Client: The target is a DUF6471 domain-containing protein from Alphaproteobacteria, possibly a single domain of it: MPEAMIAQRSLPPKPEARKDNPINAQFEDKAKALLRYAMVQKGVGVEELAARLNEMGVQISAGGLANKISRGGFSSAFLLQCMEAMGINLAPLPR

The starting binder is a nanobody: QVQLQESGGGLVQAGGSLRLSCAASGNIVSTNTMGWYRQAPGKEREFVAAIFLSGLTNYADSVKGRFTISRDNAKNTVYLQMNSLKPEDTAVYYCASVGLRYWGQGTQVTVSS

Here is the predicted structure of the unmutated complex.
Amino acid sequence: MPEAMIAQRSLPPKPEARKDNPINAQFEDKAKALLRYAMVQKGVGVEELAARLNEMGVQISAGGLANKISRGGFSSAFLLQCMEAMGINLAPLPR
Amino acid sequence: QVQLQESGGGLVQAGGSLRLSCAASGNIVSTNTMGWYRQAPGKEREFVAAIFLSGLTNYADSVKGRFTISRDNAKNTVYLQMNSLKPEDTAVYYCASVGLRYWGQGTQVTVSS
Repeated sequence: MPEAMIAQRSLPPKPEARKDNPINAQFEDKAKALLRYAMVQKGVGVEELAARLNEMGVQISAGGLANKISRGGFSSAFLLQCMEAMGINLAPLPR
Repeated sequence: QVQLQESGGGLVQAGGSLRLSCAASGNIVSTNTMGWYRQAPGKEREFVAAIFLSGLTNYADSVKGRFTISRDNAKNTVYLQMNSLKPEDTAVYYCASVGLRYWGQGTQVTVSS
């Protein structure tokens, strides 16, 4: 019986995953709102955005895109790809 | 009025290289994500490469490591350097800006075995 390992079971608890943190969920909602706002401002619906992403080599169906936006929590990379598909550069990059 | 003109195609032996050019009117190249596409006879047009506003690039799996997209904003021109060409690369090649849906006549690339 690993009684010494049982005593070592008092190792510090692992930190909670970031996706469970309430502040993360609030910022995920802000990112979703930002994306939807940009779509409205550019007049780009879900079907058109999916078409543009595919034109950039990012394979996604319109239904898959709608689900990804609705769920939120999408990556910053995905957000930037969507912004570039709409002709939006959120920050200049060195050339 | 926006115009895109592809050039640089031709007949080349397998293993050879070609450089395609896409000249654009106005400043479309510096303000848009740009792409190269190709269509072989009897097939649908397919994605080849894109260069983003950020300067990042994306490639179809079939051309990764062999093709390089680049742009010169001062010349309003996008390039596709094609190396290690294969007969399967035979197609008409088109450039376009994402979302604007302007398509030129394309430039024919023929790779003989």

How does it sit?

Consultant: Every structure and outcome here is a computed view of the interface, not a laboratory measurement. Numbering is sequential along each chain, without an antibody scheme.

The nanobody covers a mostly helical patch. Its framework residues Tyr37 and Phe47 lie against target Glu55. In CDR2, Ala50 and Phe52 rest on target Met56, Leu53 and Ser54 hydrogen-bond to target Glu84, and Asn58 bonds to the target backbone at Met56 and Gly57. In CDR3, Val98 lies against target Arg52, Glu55 and Met56, the Gly99 backbone bonds to target Glu55, and Arg101 forms salt bridges with target Glu48 and Glu55.

Client: The first step changes the binder's serine 30 to glutamate and serine 54 to threonine. What happens?

Consultant: It is a predicted loss, so the starting design remains the parent sequence, the best so far. Ser30 has no stable contact, while Ser54 bonds to target Glu84 through both backbone and side chain. Threonine's extra methyl might disturb that, but the variant has no reliable placement to show it.

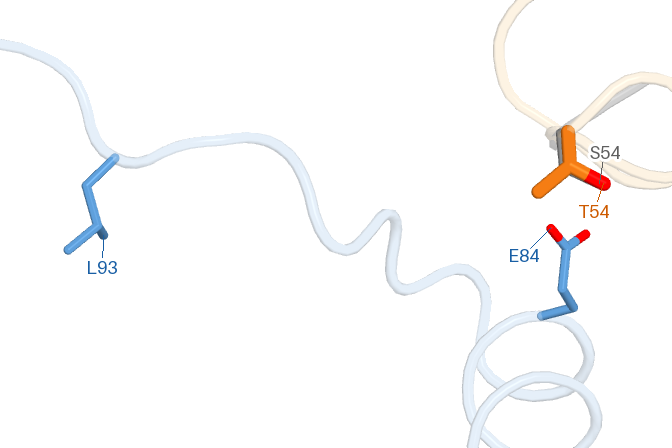
Serine 54 to threonine near target Glu84 and Leu93, with the old side chain gray, the new one orange and target residues blue. These views use one predicted model apiece and draw its polar contacts as dashes; the text follows the consensus of the predictions, so the two can differ.

Client: What about valine 98 to isoleucine, glycine 99 to serine, leucine 100 to arginine and arginine 101 to glutamate?

Consultant: This set is computed to be favorable and becomes the parent sequence. The binder shifts, and Arg100, replacing an idle leucine, takes over the salt bridges to target Glu48 and Glu55 as position 101 lets go. It also lies against target Arg52 despite their like charges. Ile98 contacts target Glu55, Met56 and Glu84, while Ser99 makes a backbone hydrogen bond to target Arg52 and rests on Met86.

Elsewhere, binder Tyr37 switches its bond from the backbone of target Glu55 to the side chain, binder Asn58 now bonds to the target backbone at Asn54 and Glu55, and binder Phe47 leaves target Met56 and Gly57. The loop probably fits better, but no single change can take the credit.

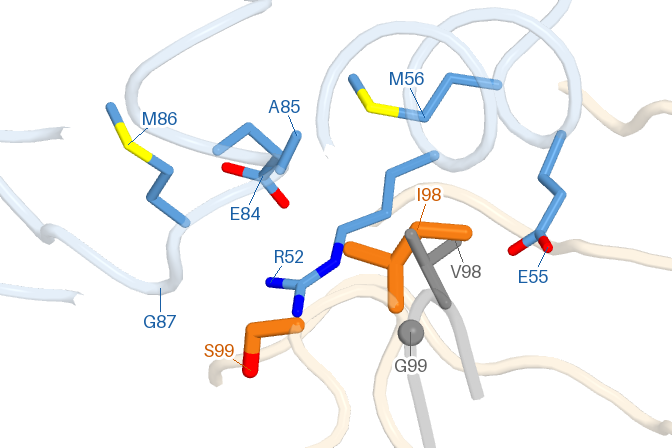
Valine 98 to isoleucine and glycine 99 to serine, with target Arg52, Glu55, Met56, Glu84 and Met86.

Client: And threonine 33 to lysine with isoleucine 98 to leucine?

Consultant: That is a large predicted loss, with no dependable pose. In the parent sequence, Thr33 of CDR1 hydrogen-bonds to target Glu84. Lysine offers a complementary charge but may be too long, and leucine's different branching may spoil the fit of Ile98.

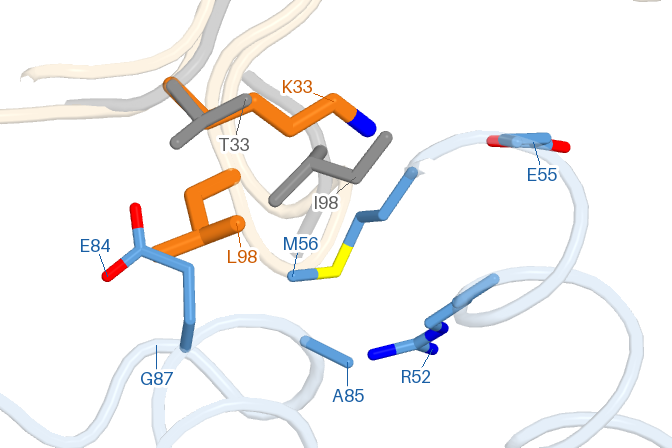
Isoleucine 98 to leucine and threonine 33 to lysine, overlaid on the earlier pose near target Glu55, Met56 and Glu84.

Client: How do leucine 53 to glutamate and serine 99 to leucine fare?

Consultant: They are far inferior by the score, and the binder's position becomes uncertain. Leu53 has no regular partner in the parent sequence, whereas Ser99 sits against target Arg52 and Met86. Crowding at 99 is plausible, though the added negative charge could also matter.

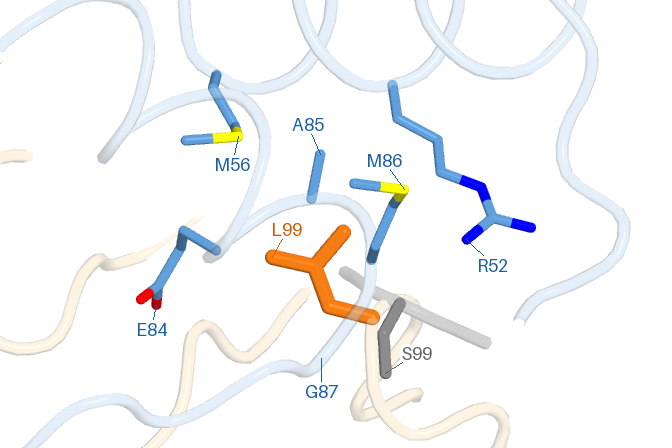
Serine 99 to leucine, overlaid on the earlier pose near target Arg52, Ala85 and Met86.

Client: Suppose the step is asparagine 58 to lysine and arginine 100 to lysine.

Consultant: The modelled interaction gets much weaker, and no clear pose emerges. Lysine lacks the amide with which Asn58 can bond to the target backbone. At 100 it keeps the charge but loses the broad guanidinium group, which may be what spans target Glu48 and Glu55.

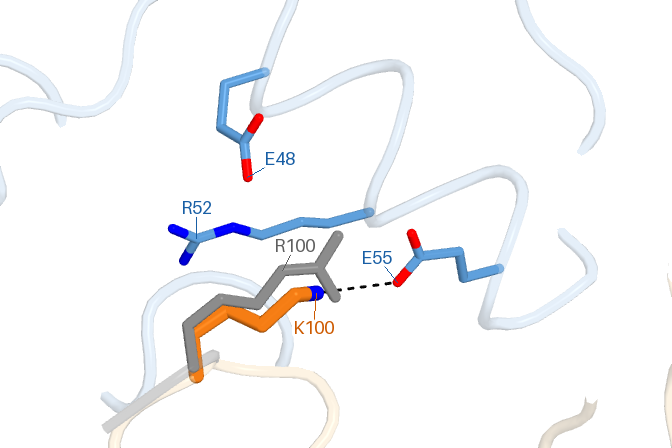
Arginine 100 to lysine, with target Glu48, Arg52 and Glu55.

Client: What of serine 30 to arginine, asparagine 58 to serine, serine 99 to phenylalanine and arginine 100 to glycine?

Consultant: Together they are predicted to be severely damaging. Glycine cannot make Arg100's salt bridges, serine may fall short of the target backbone that Asn58 reaches, and phenylalanine adds bulk beside target Met86. Without a trustworthy pose, these remain possible causes.

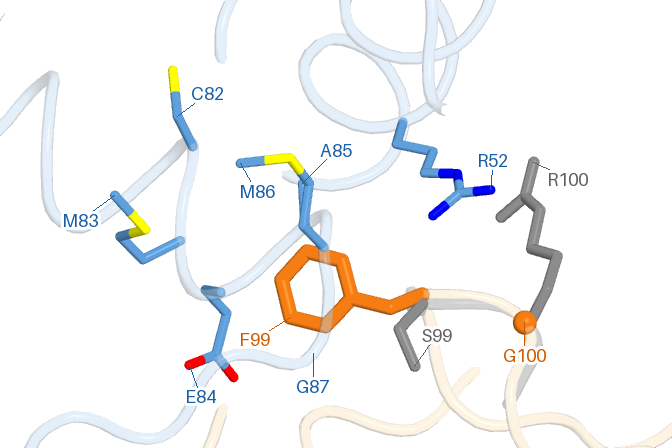
Serine 99 to phenylalanine and arginine 100 to glycine, overlaid on the earlier pose near target Arg52, Glu84 and Met86.

Client: Then serine 30 to aspartate, alanine 50 to asparagine, phenylalanine 52 to tyrosine and serine 99 to asparagine?

Consultant: These are computed to be highly unfavorable, leaving the placement unresolved. In the parent sequence, Ala50 grazes target Glu55, Phe52 leans on target Met56 and Ser99 meets target Met86. All three grow, so the interface may lack room for them.

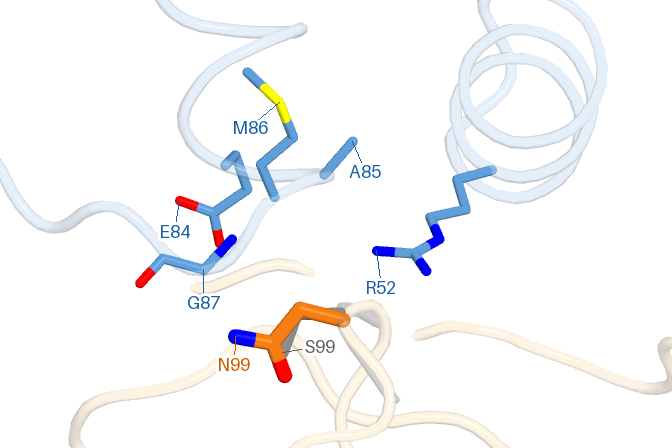
Serine 99 to asparagine, overlaid on the earlier pose near target Arg52, Ala85 and Met86.

Client: What follows from threonine 33 to arginine and arginine 100 to glutamate?

Consultant: A steep predicted loss, without a settled pose. Glutamate at 100 would face target Glu48 and Glu55, probably turning attraction into repulsion. Arginine may also be too large to reproduce Thr33's bond to target Glu84.

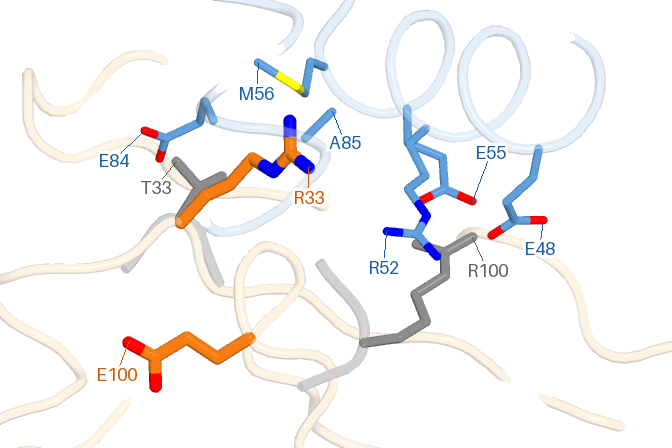
Threonine 33 to arginine and arginine 100 to glutamate, overlaid on the earlier pose near target Glu48, Glu55 and Glu84.

Client: And threonine 33 to alanine with serine 99 to proline?

Consultant: By the score, this pair is greatly inferior, and it cannot be placed reliably. Alanine removes the hydroxyl that bonds to target Glu84. Proline constrains the backbone and has no amide hydrogen, which could upset the bond from position 99 to target Arg52.

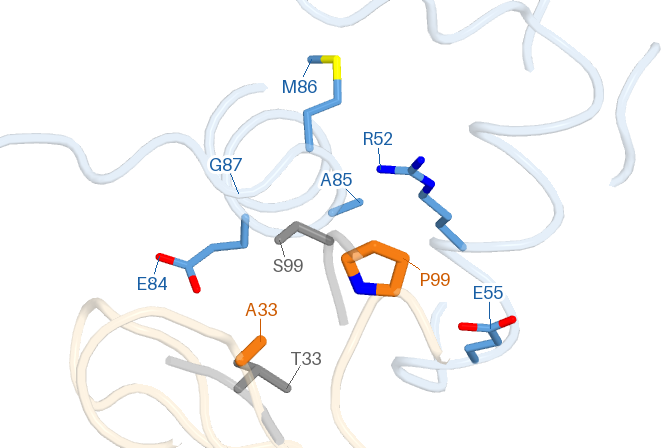
Serine 99 to proline and threonine 33 to alanine, with target Arg52, Glu84 and Met86.

Client: How about phenylalanine 52 to asparagine and leucine 53 to isoleucine?

Consultant: They are predicted to be advantageous, and both enter the parent sequence. The ring's contact with target Met56 disappears, neither new residue holds a steady contact, and binder Asn58 gains contact with target Gly57. The ring appears dispensable, but these contacts do not clearly explain the gain.

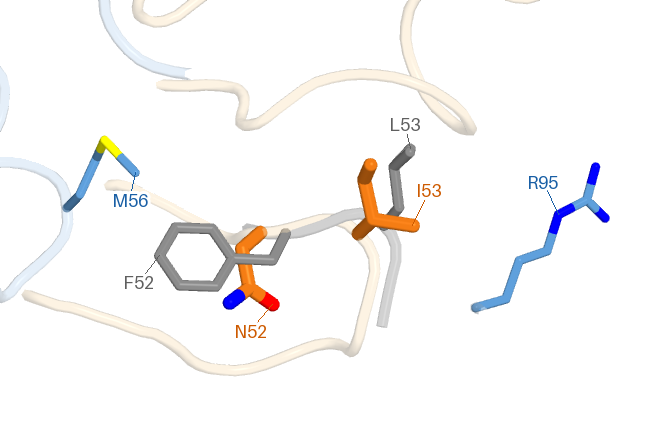
Phenylalanine 52 to asparagine and leucine 53 to isoleucine, with target Met56 and Arg95.

Client: Take threonine 33 to valine, asparagine 58 to tyrosine, serine 99 to phenylalanine and arginine 100 to leucine.

Consultant: The modelled interaction gets far weaker, with no convincing pose. Valine mimics Thr33's shape without its hydroxyl, leucine cannot pair with the target's glutamates, and rings replace the compact Asn58 and Ser99. Added hydrophobic surface seems a poor substitute for these polar contacts.

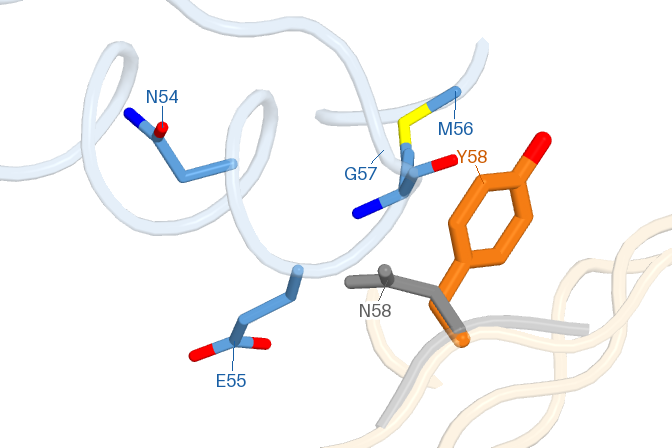
Asparagine 58 to tyrosine, overlaid on the earlier pose near target Asn54, Glu55, Met56 and Gly57.

Client: What do threonine 33 to histidine and glutamate 101 to leucine do?

Consultant: They bring a large predicted loss. His33 rests on target Met56 instead of bonding to Glu84. Glu101 only brushes target Gly87, and Leu101 has no lasting contact, so the missing hydrogen bond is the likelier cause, although it is not isolated.

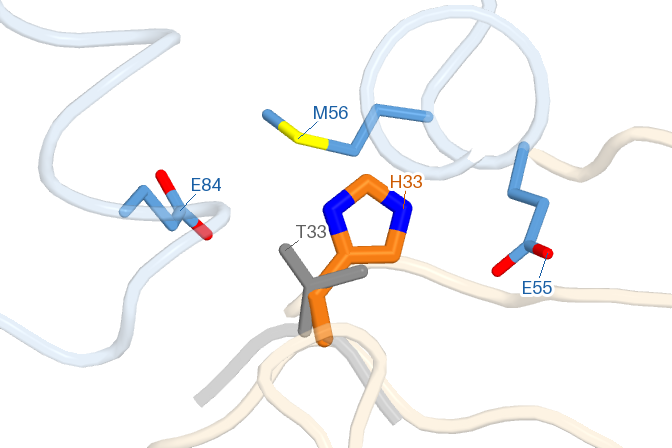
Threonine 33 to histidine, with target Glu55, Met56 and Glu84.

Client: And leucine 56 to phenylalanine, serine 99 to glycine, arginine 100 to isoleucine and glutamate 101 to arginine?

Consultant: That combination is computed to be unfavorable. Binder Phe56 just skims target Met56 and Gly57, Gly99 keeps only faint contacts, and Ile100 gives up the salt bridges. Arg101, however, pairs with target Glu55 while lying against the like-charged Arg52, which may partly make up for losing Arg100.

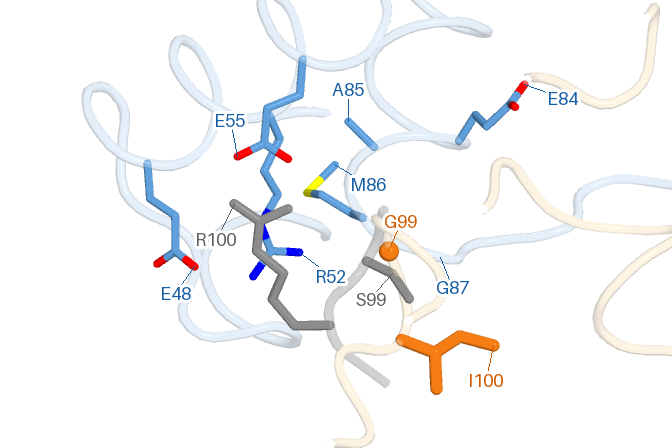
Serine 99 to glycine and arginine 100 to isoleucine, with target Glu48, Arg52, Glu55 and Met86.

Client: What about asparagine 32 to leucine, threonine 33 to valine, isoleucine 53 to glutamate and arginine 100 to glutamate?

Consultant: This step is predicted to be very damaging, and the pose is uncertain. Asn32 and Ile53 have little or no contact to lose. Suspicion falls more on the missing Thr33 hydroxyl and on again placing an acid opposite target Glu48 and Glu55.

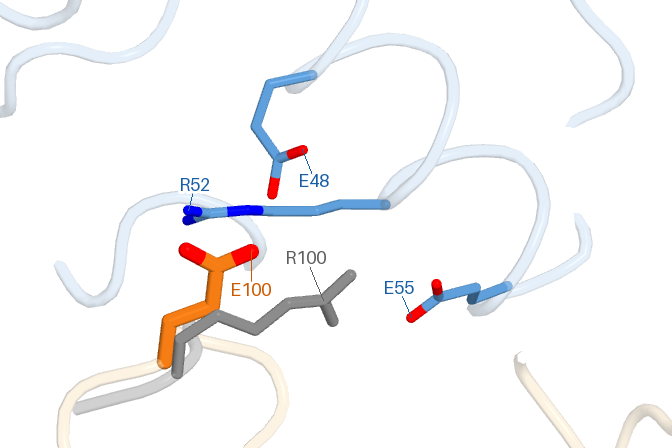
Arginine 100 to glutamate, overlaid on the earlier pose near target Glu48, Arg52 and Glu55.

Client: Consider serine 54 to glutamate, asparagine 58 to aspartate, isoleucine 98 to proline and arginine 100 to tyrosine.

Consultant: The result is far inferior by the score and lacks a credible placement. Ser54 no longer has a steady partner, but the others do. Aspartate cannot donate hydrogen bonds to the target backbone as Asn58 can, proline may distort CDR3, and tyrosine lacks Arg100's charge.

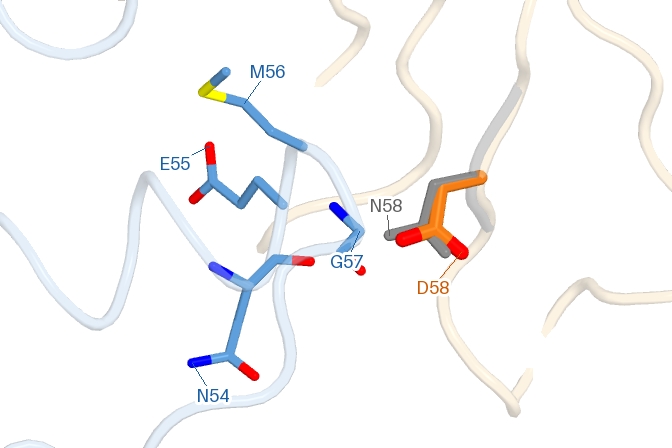
Asparagine 58 to aspartate, overlaid on the earlier pose near target Asn54, Glu55 and Gly57.

Client: How do asparagine 32 to serine, threonine 33 to isoleucine, asparagine 58 to glutamine and arginine 100 to histidine compare?

Consultant: They are computed to be strongly unfavorable, with no well-defined pose. Glutamine keeps the amide of Asn58 but may overshoot the target backbone. Isoleucine's side chain cannot hydrogen-bond to target Glu84, and histidine, shorter than arginine and mostly neutral, is unlikely to preserve the salt bridges.

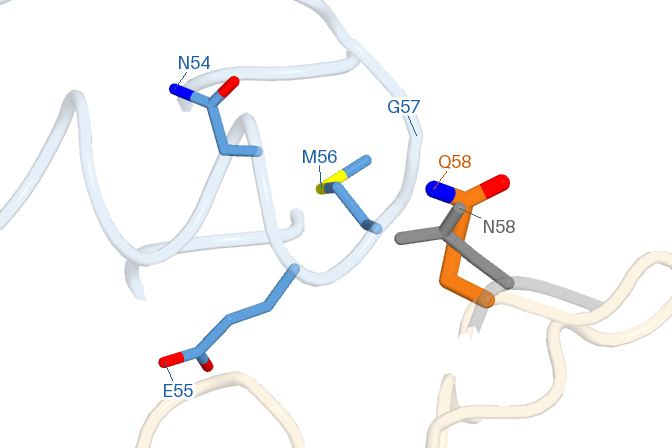
Asparagine 58 to glutamine, with target Asn54, Glu55 and Gly57.

Client: And isoleucine 98 to asparagine with serine 99 to leucine?

Consultant: Here the modelled interaction gets much weaker. Ile98 nestles against target Arg52, Glu55, Met56 and Ala85, whereas Asn98 scarcely reaches Arg52. Leu99 lies against target Arg52 and Ala85 but loses the backbone bond and the Met86 contact. Binder Arg100 also leaves target Arg52. A new salt bridge from binder Glu101 to target Lys42 apparently cannot compensate.

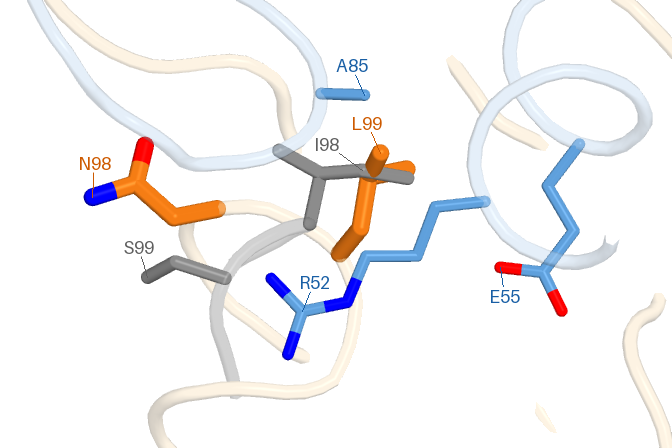
Serine 99 to leucine and isoleucine 98 to asparagine, with the old binder overlaid on the new pose near target Arg52, Glu55 and Ala85.

Client: What of asparagine 32 to glycine and serine 54 to glutamate?

Consultant: This is a predicted gain, and both join the parent sequence. Position 32 only grazes target Glu84 before and after, and position 54 has no stable contact either way, so the contacts do not explain it. An effect on loop shape or overall charge is conceivable.

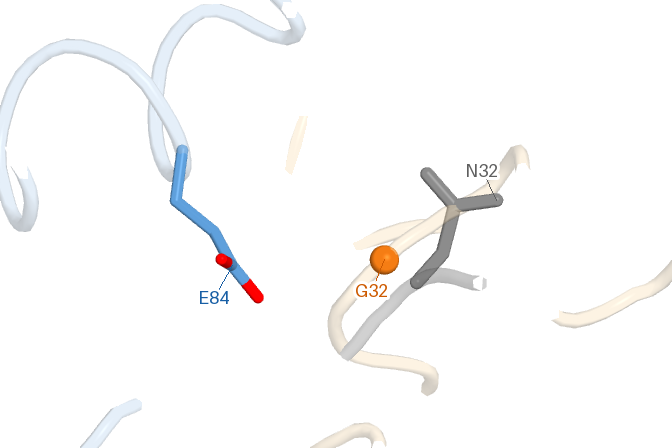
Asparagine 32 to glycine, with target Glu84.

Client: Which design comes out best overall?

Consultant: The one from that step, far superior to the start by the score and with a confidently predicted interface: QVQLQESGGGLVQAGGSLRLSCAASGNIVSTGTMGWYRQAPGKEREFVAAINIEGLTNYADSVKGRFTISRDNAKNTVYLQMNSLKPEDTAVYYCASISREYWGQGTQVTVSS

It carries Gly32, Asn52, Ile53, Glu54, Ile98, Ser99, Arg100 and Glu101.

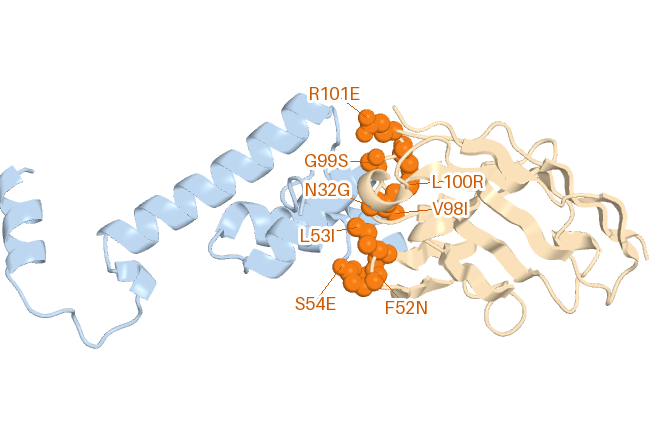
The whole final complex, with the target pale blue, the binder pale orange and side chains that differ from the start as orange spheres.

Client: So what does this target want from a binder?

Consultant: The predictions favor a binder built around target Glu55. In CDR3, that means arginine at 100 to bridge target Glu48 and Glu55, a branched hydrophobic isoleucine at 98 over target Arg52, Glu55, Met56 and Glu84, and a small serine at 99, resting on target Met86 with its backbone bonded to Arg52. Around these, they favor short hydrogen-bonding side chains: Thr33 for target Glu84, and Asn58 for the target backbone at Asn54 and Glu55. Framework Tyr37 and Phe47 also contact target Glu55, though no step varies them.

The predictions argue against an acid at binder position 100, bulk or proline at 99, and replacing Thr33, Asn58, Ile98 or Arg100, even with close relatives. Since the changes come in groups, each of these preferences is an inference. Binder positions 32 and 52 to 54, which end up with little direct contact, appear to offer more room for variation.